# Antibody Fv variants against a CENP-V/GFA domain-containing protein

The target is a CENP-V/GFA domain-containing protein from Neisseriales.

Target sequence: MSSILHGGCLCGAVHYRVHGQPFHVTHCHCVSCRKASGAAFVTWFTVRLIELEWLGEKPLFYHSSTAALRGFCPHCGATLSYQHESDPDDIDLTAASLDMPDVLVPEFHIWWQDHISWGEPQQQAVLPVHARSRD

Starting Fv, numbered sequentially along each of VH and VL: VH: EVQLVESGGGLVQPGGSLRLSCAASGFTFSFFLMNWVRQAPGKGLEWVGQIESKGHSYTTHYAESVKGRFTISRDDSKNSLYLQMNSLKTEDTAVYYCARRSYRTQNGMDYWGQGTTVTVSS VL: DIVMTQTPLSLSVTPGQPASISCKSSQSLLFLGVYDALNWVLQKPGQSPQRLIYEASERSSGVPDRFSGSGSGTDFTLKISRVEAEDVGVYYCMQTRKLITFGQGTKLEIK

Backbone model:
């Protein structure tokens, strides 16, 4: 049974609806994902391409390889999507771009061999936590 | 202004070698995929090959008709694209253009040089 | 290799009349549901090629709106709504889906 999920970029110019259940919710540590986002890793969720509807403006797309496209907001730069020819009917969206991202349950770490040592979700040392900016 | 200026064309005998250059200005050269395209007298356009940016490992691709004889290289510090042509044949006689290509989806060759002429004749 | 086939190969048009050029590809040019990797290029007499249309239907900067591109997948069309004398030259379709290949070209002349 499908539900409707909403998400979008920082500035609101690009947003989307998903008419289906996400799958393959993964933390990707590959170098390409890290450099494209500026984050230690990227959490993706996958939907069927036919279940996705772009609203407002369309993303700009960049060929990160001959077989791959990365979508982002043309105004604010937010990383939104990834598509690859090996799975032509699927599209990956950034979990953090969802309006309600906590509905997702991550399943895997992939490309762990490229992970940043200090970027692990669970660190051995407990760091100080501030509810807002540090004082 | 984006500019691409080819040079190095000339008359060469079959079996000879020639090196073409393309000087780029008016844009960040290192961001772009660069191409060579040729046009034999009275004929249509024929893609020769491409070289990708540093971010894509400078990977090269060639048309079958030139593979093994032509080598594309670039020097990003000099904003320059090169075509080394070896074992030239009479069918390589053409005007040679350099052209840039974006990695975005609007990635047809949006700027072309004026061309340099290579004549391969006995 | 993706083969690009243009028709007609030659076209004579009275000024002010429309013109239409067909381009067919041996494989789909649609990339992952995002865009058709089909371009139209014009080479005016004595000049370098210049891009007219990208993504099958998007005009390049400075291209008059009398030029329009349409189609998707394997079948594409370039239309000129009212041909002017400055439009003479050879029109090529060009695919960027897998490397690059050109159509044979269509020579447009004024009657």
């Amino acid at each position: 049974m499908s539900s409707i999920l909403h998400g979008g970029c920082l500035c609101g110019a690009v947003h989307y609806r998903v008419h289906g259940q996400p799958f393959h919710v993964t933390h990707c540590h590959c170098v390409s994902c890290r450099k494209a986002s500026g984050a230690a890793f990227v959490t993706w969720f996958t939907v069927r391409l036919i279940e996705l509807e772009w609203l407002g403006e369309k993303p700009l797309f960049y060929h990160s390889s001959t077989a791959a496209l990365r979508g982002f907001c043309p105004h604010c730069g937010a990383t939104l999507s990834y598509q690859h020819e090996s799975d032509p009917d699927d599209i990956d969206l950034t979990a953090a771009s969802l309006d309600m991202p906590d509905v997702l349950v991550p399943e895997f770490h992939i490309w762990w061999q490229d992970h940043i040592s200090w970027g692990e979700p669970q660190q051995q040392a407990v760091l100080p936590v501030h509810a807002r900016s540090r004082d | 202004e984006v500019q691409l200026v080819e040079s190095g064309g000339g008359l060469v005998q079959p079996g000879g070698s020639l090196r073409l250059s393309c000087a780029a200005s008016g844009f960040t050269f290192s961001f772009f995929l660069m191409n060579w395209v040729r046009q034999a007298p009275g004929k249509g356009l024929e893609w020769v090959g491409q070289i990708e940016s540093k971010g894509h490992s400078y990977t090269t691709h060639y048309a079958e008709s030139v593979k093994g004889r032509f080598t594309i290289s670039r020097d990003d510090s000099k904003n320059s694209l090169y075509l080394q042509m070896n074992s030239l044949k009479t069918e390589d006689t053409a005007v040679y253009y350099c052209a840039r290509r974006s990695y975005r989806t609007q990635n047809g060759m949006d700027y072309w040089g004026q061309g340099t002429t290579v004549t391969v004749s006995s | 290799d993706i083969v690009m086939t243009q028709t007609p190969l030659s076209l004579s048009v009275t000024p002010g009349q429309p013109a239409s050029i067909s381009c067919k590809s041996s494989q789909s040019l649609l990339f992952l549901g995002v865009y058709d990797a089909l371009n139209w290029v014009l080479q005016k007499p004595g000049q370098s090629p210049q891009r007219l249309i990208y993504e099958a239907s998007e005009r390049s900067s400075g291209v008059p709106d009398r030029f329009s591109g349409s189609g998707s997948g394997t079948d594409f069309t370039l239309k000129i709504s009212r041909v002017e004398a400055e439009d003479v030259g050879v029109y090529y379709c060009m695919q960027t889906r897998k490397l690059i290949t050109f159509g044979q070209g269509t020579k447009l002349e004024i009657k």

All structures and changes in binding described here are predictions, not measurements.

## CDR-H3 and CDR-L1

Step 1 combines VH N107S in CDR-H3 with VL L32R in CDR-L1. Predicted affinity decreases, so the starting design remains the template, the best design so far on which the next change is made. In it, VH Asn107 only grazes target His63, whereas VL Leu32 forms a backbone hydrogen bond to target Gln83 and lies against Gln83, His84, Glu85 and Pro88. The variant cannot be placed reliably on the target. Exchanging a well-packed leucine for a long, charged arginine seems the likelier cause, but the two changes are not tested separately.

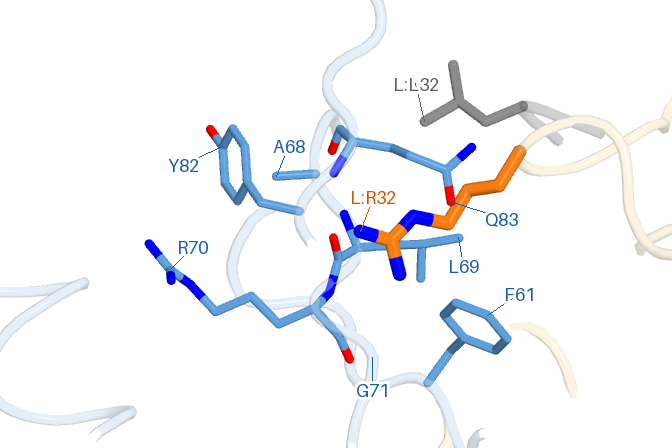
VL L32R, with the variant laid onto the template's pose, showing the old side chain in gray, the new one in orange and target residues, including Phe61, Leu69 and Gln83, in blue. The close-ups each come from a single predicted structure, whose polar contacts are dashed; the text goes by what most predictions agree on, which may be fewer bonds.

Step 2 makes the change VH T105L in CDR-H3. The modelled interaction gets stronger, and the variant becomes the template. The threonine rests against target Phe61, while the leucine meets target His63 and Thr66 instead. Elsewhere, VH His56 gains a contact with target Ser65. Leucine reaches farther than threonine and branches one carbon farther from the backbone, a shape that may fit better against this stretch of the target.

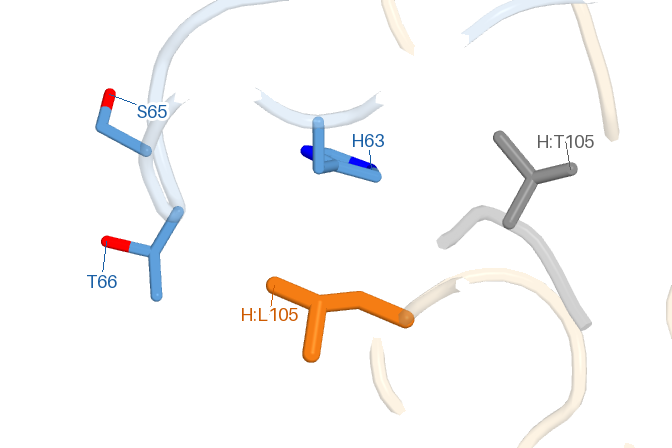
VH T105L beside target His63, Ser65 and Thr66, with the previous binder laid onto the new pose.

Step 3 introduces VL V34F in CDR-L1. By the model, this variant is far less likely to bind, and it is set aside. VL Val34 sits against target Phe61 and Leu69, forming a small hydrophobic cluster. With phenylalanine, no dependable binding arrangement emerges. Since both side chains are nonpolar, size is the probable difficulty: a space that suits valine may have no room for an aromatic ring.

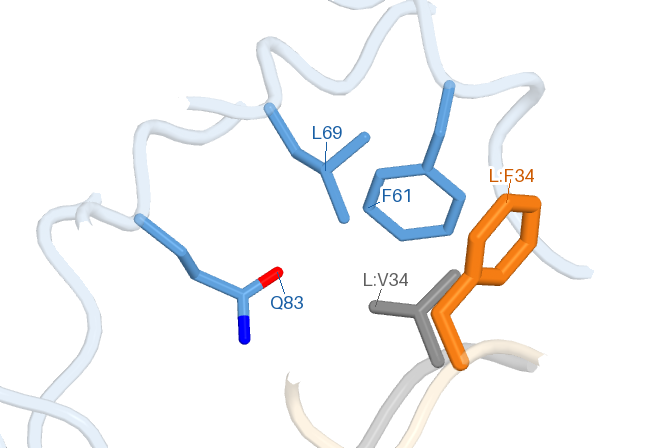
VL V34F with target Phe61, Leu69 and Gln83.

Step 4 tests VH R104D in CDR-H3, which comes out behind in the prediction and is not kept. The arginine lies against target Leu60, whereas the aspartate makes no consistent contact with the target. Although the charge is reversed, the lost partner is nonpolar, which suggests that reach and packing surface matter here. Arginine has a run of methylene groups to offer a leucine, and the short aspartate has little equivalent.

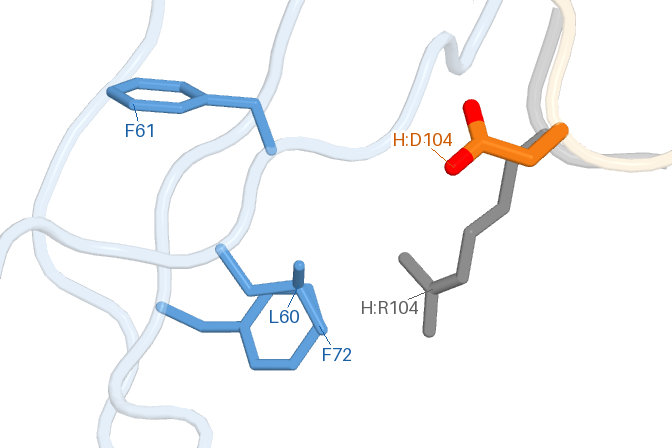
VH R104D with target Leu60, Phe61 and Phe72.

Step 5 places VL Y35D in CDR-L1. Predicted affinity decreases sharply, leaving the template as it is. VL Tyr35 forms a hydrogen bond with target His63, and the position of the aspartate variant on the target is uncertain. Aspartate can accept hydrogen bonds, but it is probably too short to reach the same partner. It also puts a charge where an aromatic ring used to sit.

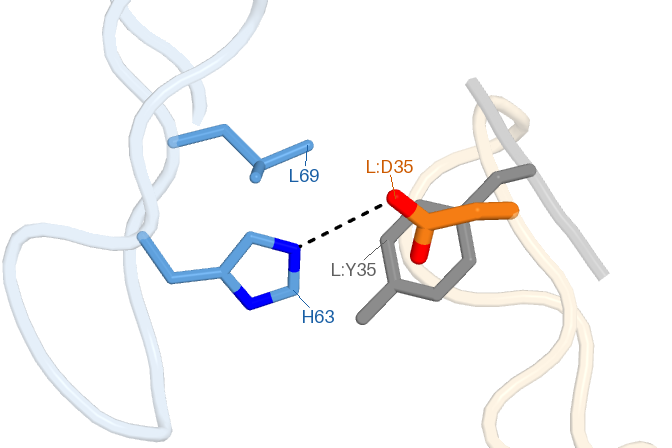
VL Y35D with target His63 and Leu69.

Step 6 pairs two CDR-L1 changes, VL G33V + Y35H. The modelled interaction gets much weaker, and neither is carried forward. In the template, VL Gly33 brushes target Leu49 and VL Tyr35 holds its hydrogen bond to target His63; the variant yields no trustworthy complex for comparison. Histidine may fall short of the tyrosine's reach, and valine may crowd the loop or restrict a backbone shape that glycine allows. Either or both could be responsible.

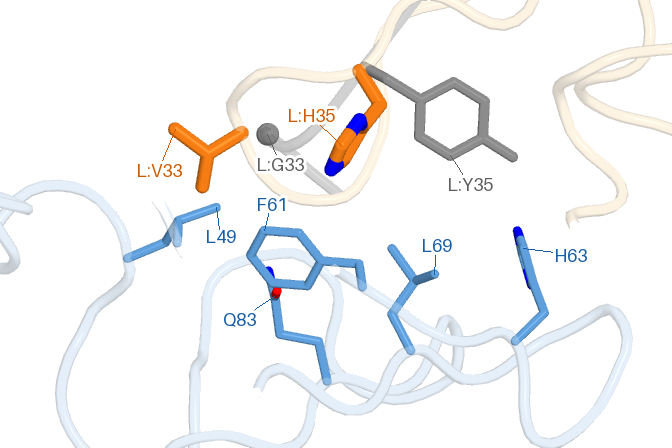
VL G33V + Y35H laid onto the template's pose, with target Leu49, Phe61, His63, Leu69 and Gln83.

Step 7 makes the change VH R104Y in CDR-H3. Predicted affinity increases, and the tyrosine joins VH Leu105 in the template. Where arginine contacts only target Leu60, tyrosine extends along Leu60, Phe61 and Tyr62 of the same strand. A contact between VL Leu32 and target Leu69 is lost. A broad ring plausibly suits this nonpolar and aromatic stretch, and the order of tyrosine, arginine and then aspartate follows how much of the strand each one covers.

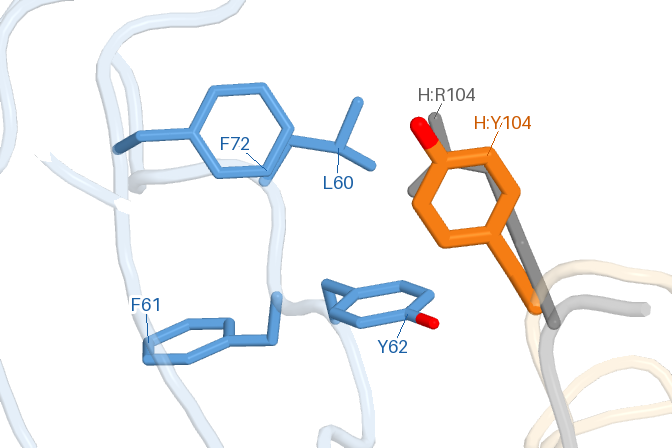
VH R104Y with target Leu60, Phe61, Tyr62 and Phe72.

## CDR-H1 and CDR-H2

Step 8 introduces VH L33F + H56F, in CDR-H1 and CDR-H2 respectively. The pair comes out ahead in the prediction, and both changes enter the template. VH Leu33 has no lasting contact with the target, but phenylalanine there reaches target Thr66. VH His56 forms a hydrogen bond to the backbone of target His63 and leans on Ser65; its replacement gives up that bond and lies against target Ser64 and Ser65. Added packing where the target strand turns into a loop may outweigh the lost bond, although the gain cannot be assigned to either change alone.

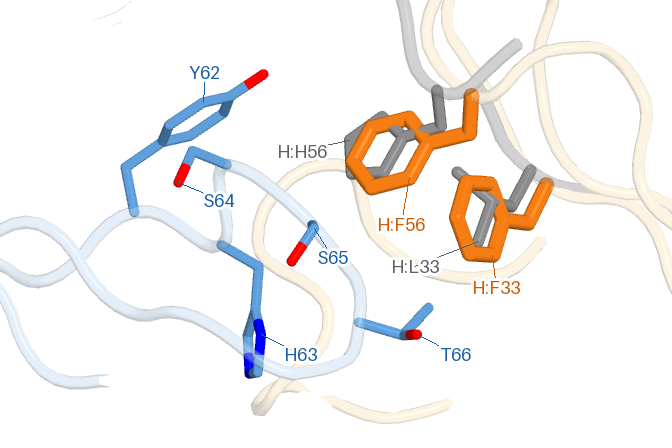
VH L33F + H56F with the target segment from Tyr62 to Thr66.

## CDR-H3 along the target strand

Step 9 tests VH L105H. The variant is much less likely to bind, by the model, and the template keeps its leucine. Both side chains contact target His63, and the only contact lost is that between VH Phe33 and target Thr66. These differences do not readily explain so large an effect. A flat, polar imidazole may be a poor substitute for leucine even when it touches the same residue.

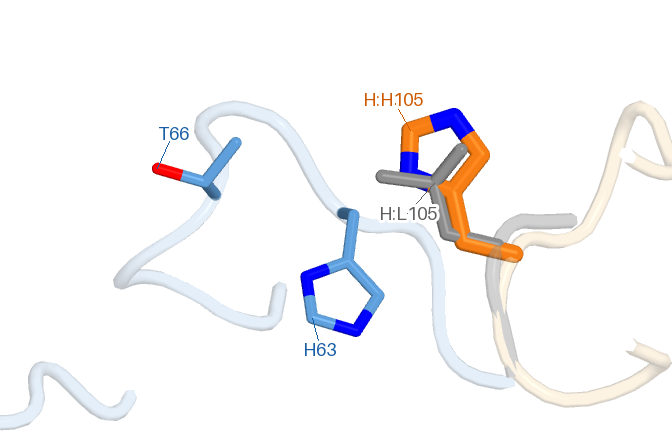
VH L105H with target His63 and Thr66.

Step 10 combines VH R101G + L105S. Predicted affinity decreases greatly, and the pair is dropped. Neither arginine nor glycine at VH position 101 engages the target consistently, while serine at VH position 105 retains only a trace of the leucine's contact with target His63. VH Tyr103 loses target Tyr62 and VH Tyr104 loses target Leu60 and Phe61, although VL Leu32 regains target Leu69. CDR-H3 appears to loosen from the strand, which could reflect the smaller serine, the more flexible glycine or both.

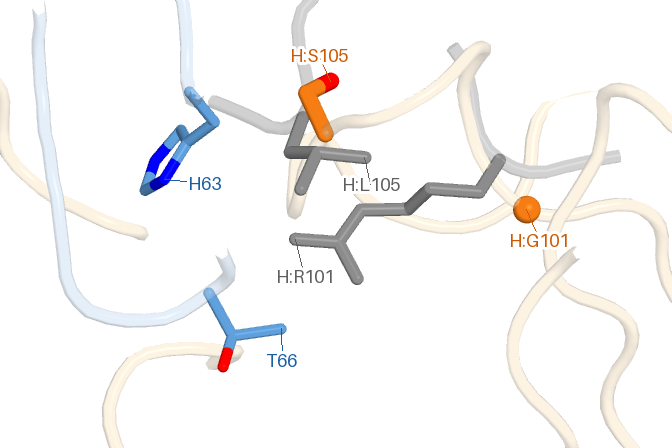
VH R101G + L105S with target His63 and Thr66.

Step 11 introduces VH Q106T, and the modelled interaction gets far weaker. The template retains the glutamine, which forms a hydrogen bond to the backbone of target Phe61. Threonine makes only glancing contact with target Phe61 and His63, and the neighbouring VH Tyr104 also loses its hold on Phe61. Threonine is polar too, so the result suggests that the glutamine's length is needed to bring a hydrogen-bonding group to the strand.

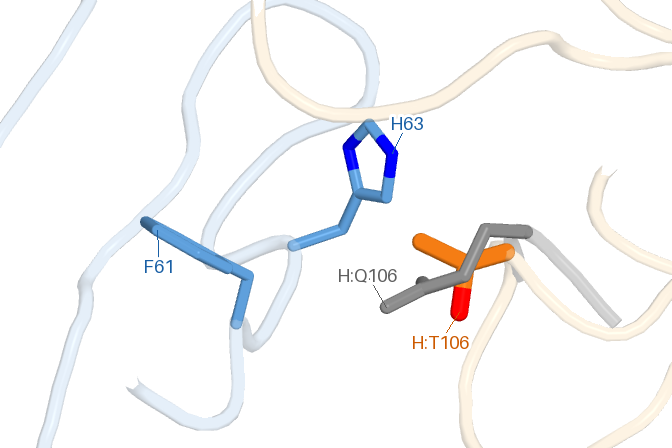
VH Q106T with target Phe61 and His63.

Step 12 makes the change VH L105N, which comes out far behind in the prediction and is discarded. The leucine's contact with target His63 gives way to a faint one between asparagine and target Phe61. VH Tyr104 no longer rests on Phe61, and VH Gln106 loses its hydrogen bond to that residue's backbone. New contacts from VH Tyr103 to target His63 and from VL Leu32 to target Leu69 evidently do not compensate. Asparagine resembles leucine in outline, so nonpolar character probably matters here.

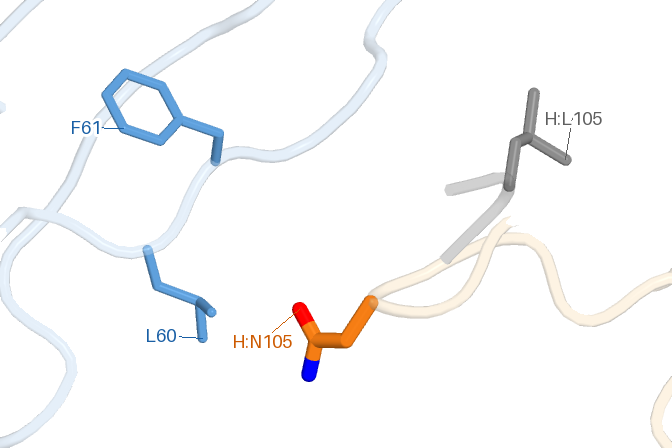
VH L105N near target Leu60 and Phe61, with the previous binder laid onto the new pose.

Step 13 tests VH L105I. Predicted affinity decreases steeply, and leucine again stays. The template has VH Leu105 against target His63, whereas the isoleucine variant has no well-defined placement, so its contacts offer no explanation. Because the two residues are isomers, hydrophobicity alone seems insufficient. Isoleucine, like the original threonine, branches next to the backbone, which may disturb the loop or its fit to the target.

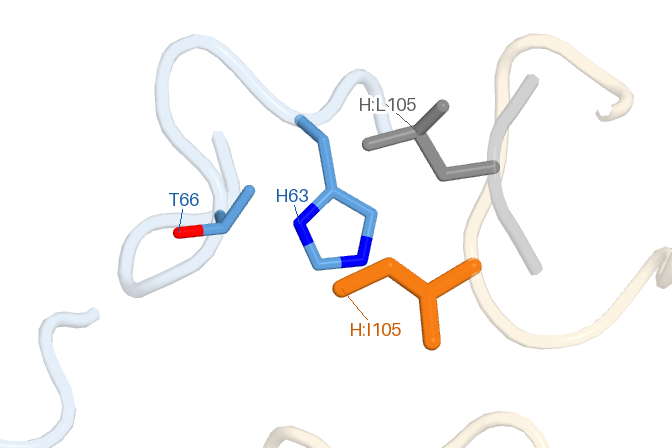
VH L105I laid onto the template's pose, with target His63 and Thr66.

## CDR-L1 beside target His63

Step 14 introduces VL Y35F. The modelled interaction gets much weaker, and the template is unchanged. Phenylalanine keeps the ring but lacks the hydroxyl, and the hydrogen bond to target His63 disappears. The ring instead contacts target Leu69, as VL Leu32 now does too. This small chemical difference points to the hydrogen bond as an important contribution, consistent with the aspartate and histidine variants at this position.

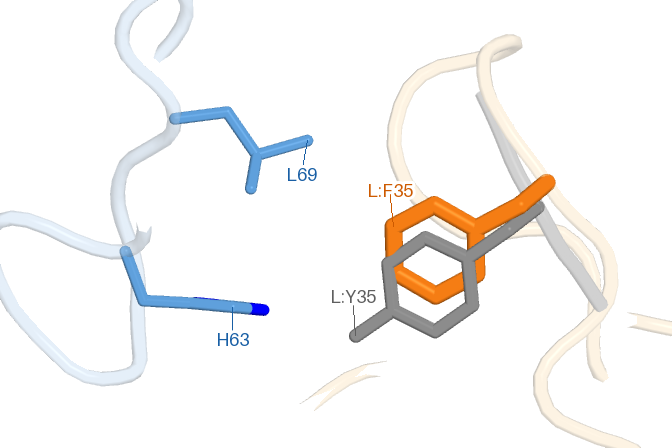
VL Y35F with target His63 and Leu69.

## The whole interface

The best design overall is the template established in step 8, carrying VH L33F + H56F + R104Y + T105L with VL unchanged. It comes out far ahead of the start in the prediction, and its interface is modelled with confidence.

Final Fv: VH: EVQLVESGGGLVQPGGSLRLSCAASGFTFSFFFMNWVRQAPGKGLEWVGQIESKGFSYTTHYAESVKGRFTISRDDSKNSLYLQMNSLKTEDTAVYYCARRSYYLQNGMDYWGQGTTVTVSS VL: DIVMTQTPLSLSVTPGQPASISCKSSQSLLFLGVYDALNWVLQKPGQSPQRLIYEASERSSGVPDRFSGSGSGTDFTLKISRVEAEDVGVYYCMQTRKLITFGQGTKLEIK

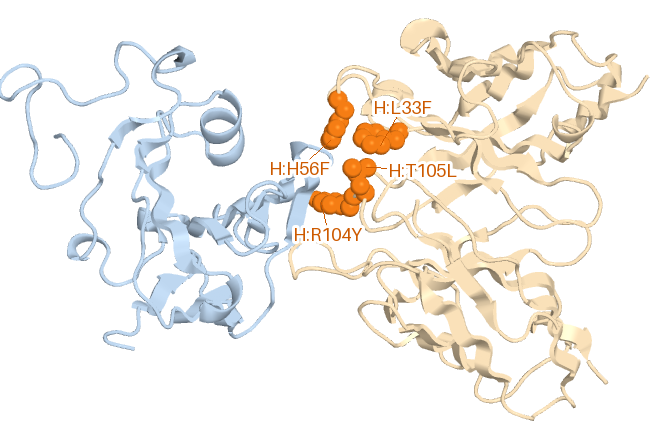
The final complex, with the target in pale blue, the binder in pale orange and the side chains that differ from the start as orange spheres.

The predictions favor a binder that covers the target from Leu60 to Thr66 with aromatic and nonpolar side chains, supported by well-placed hydrogen bonds. In CDR-H3, this means rings at VH Tyr103 and Tyr104 along the strand, leucine specifically at VH position 105 against target His63, and the long amide of VH Gln106 at the backbone of target Phe61. VH Phe33 and Phe56, favored as a pair, cover target Ser64 to Thr66.

In VL, the predictions favor compact Val34 against target Phe61 and Leu69, and a hydroxyl-bearing Tyr35 at target His63. VL Leu32 lies against target Gln83 to Glu85 and Pro88. VL Phe31 contacts target His63, Ala67, Leu69 and Glu85, and VL Arg97 forms a salt bridge with that glutamate, though neither position is varied.

By the model, the changes to avoid are aspartate at VH position 104, polar or beta-branched residues at VH position 105, a shorter side chain at VH position 106, a bulky ring at VL position 34 and loss of the tyrosine at VL position 35. Arginine at VL position 32 is also suspect, although it is tested only alongside another change.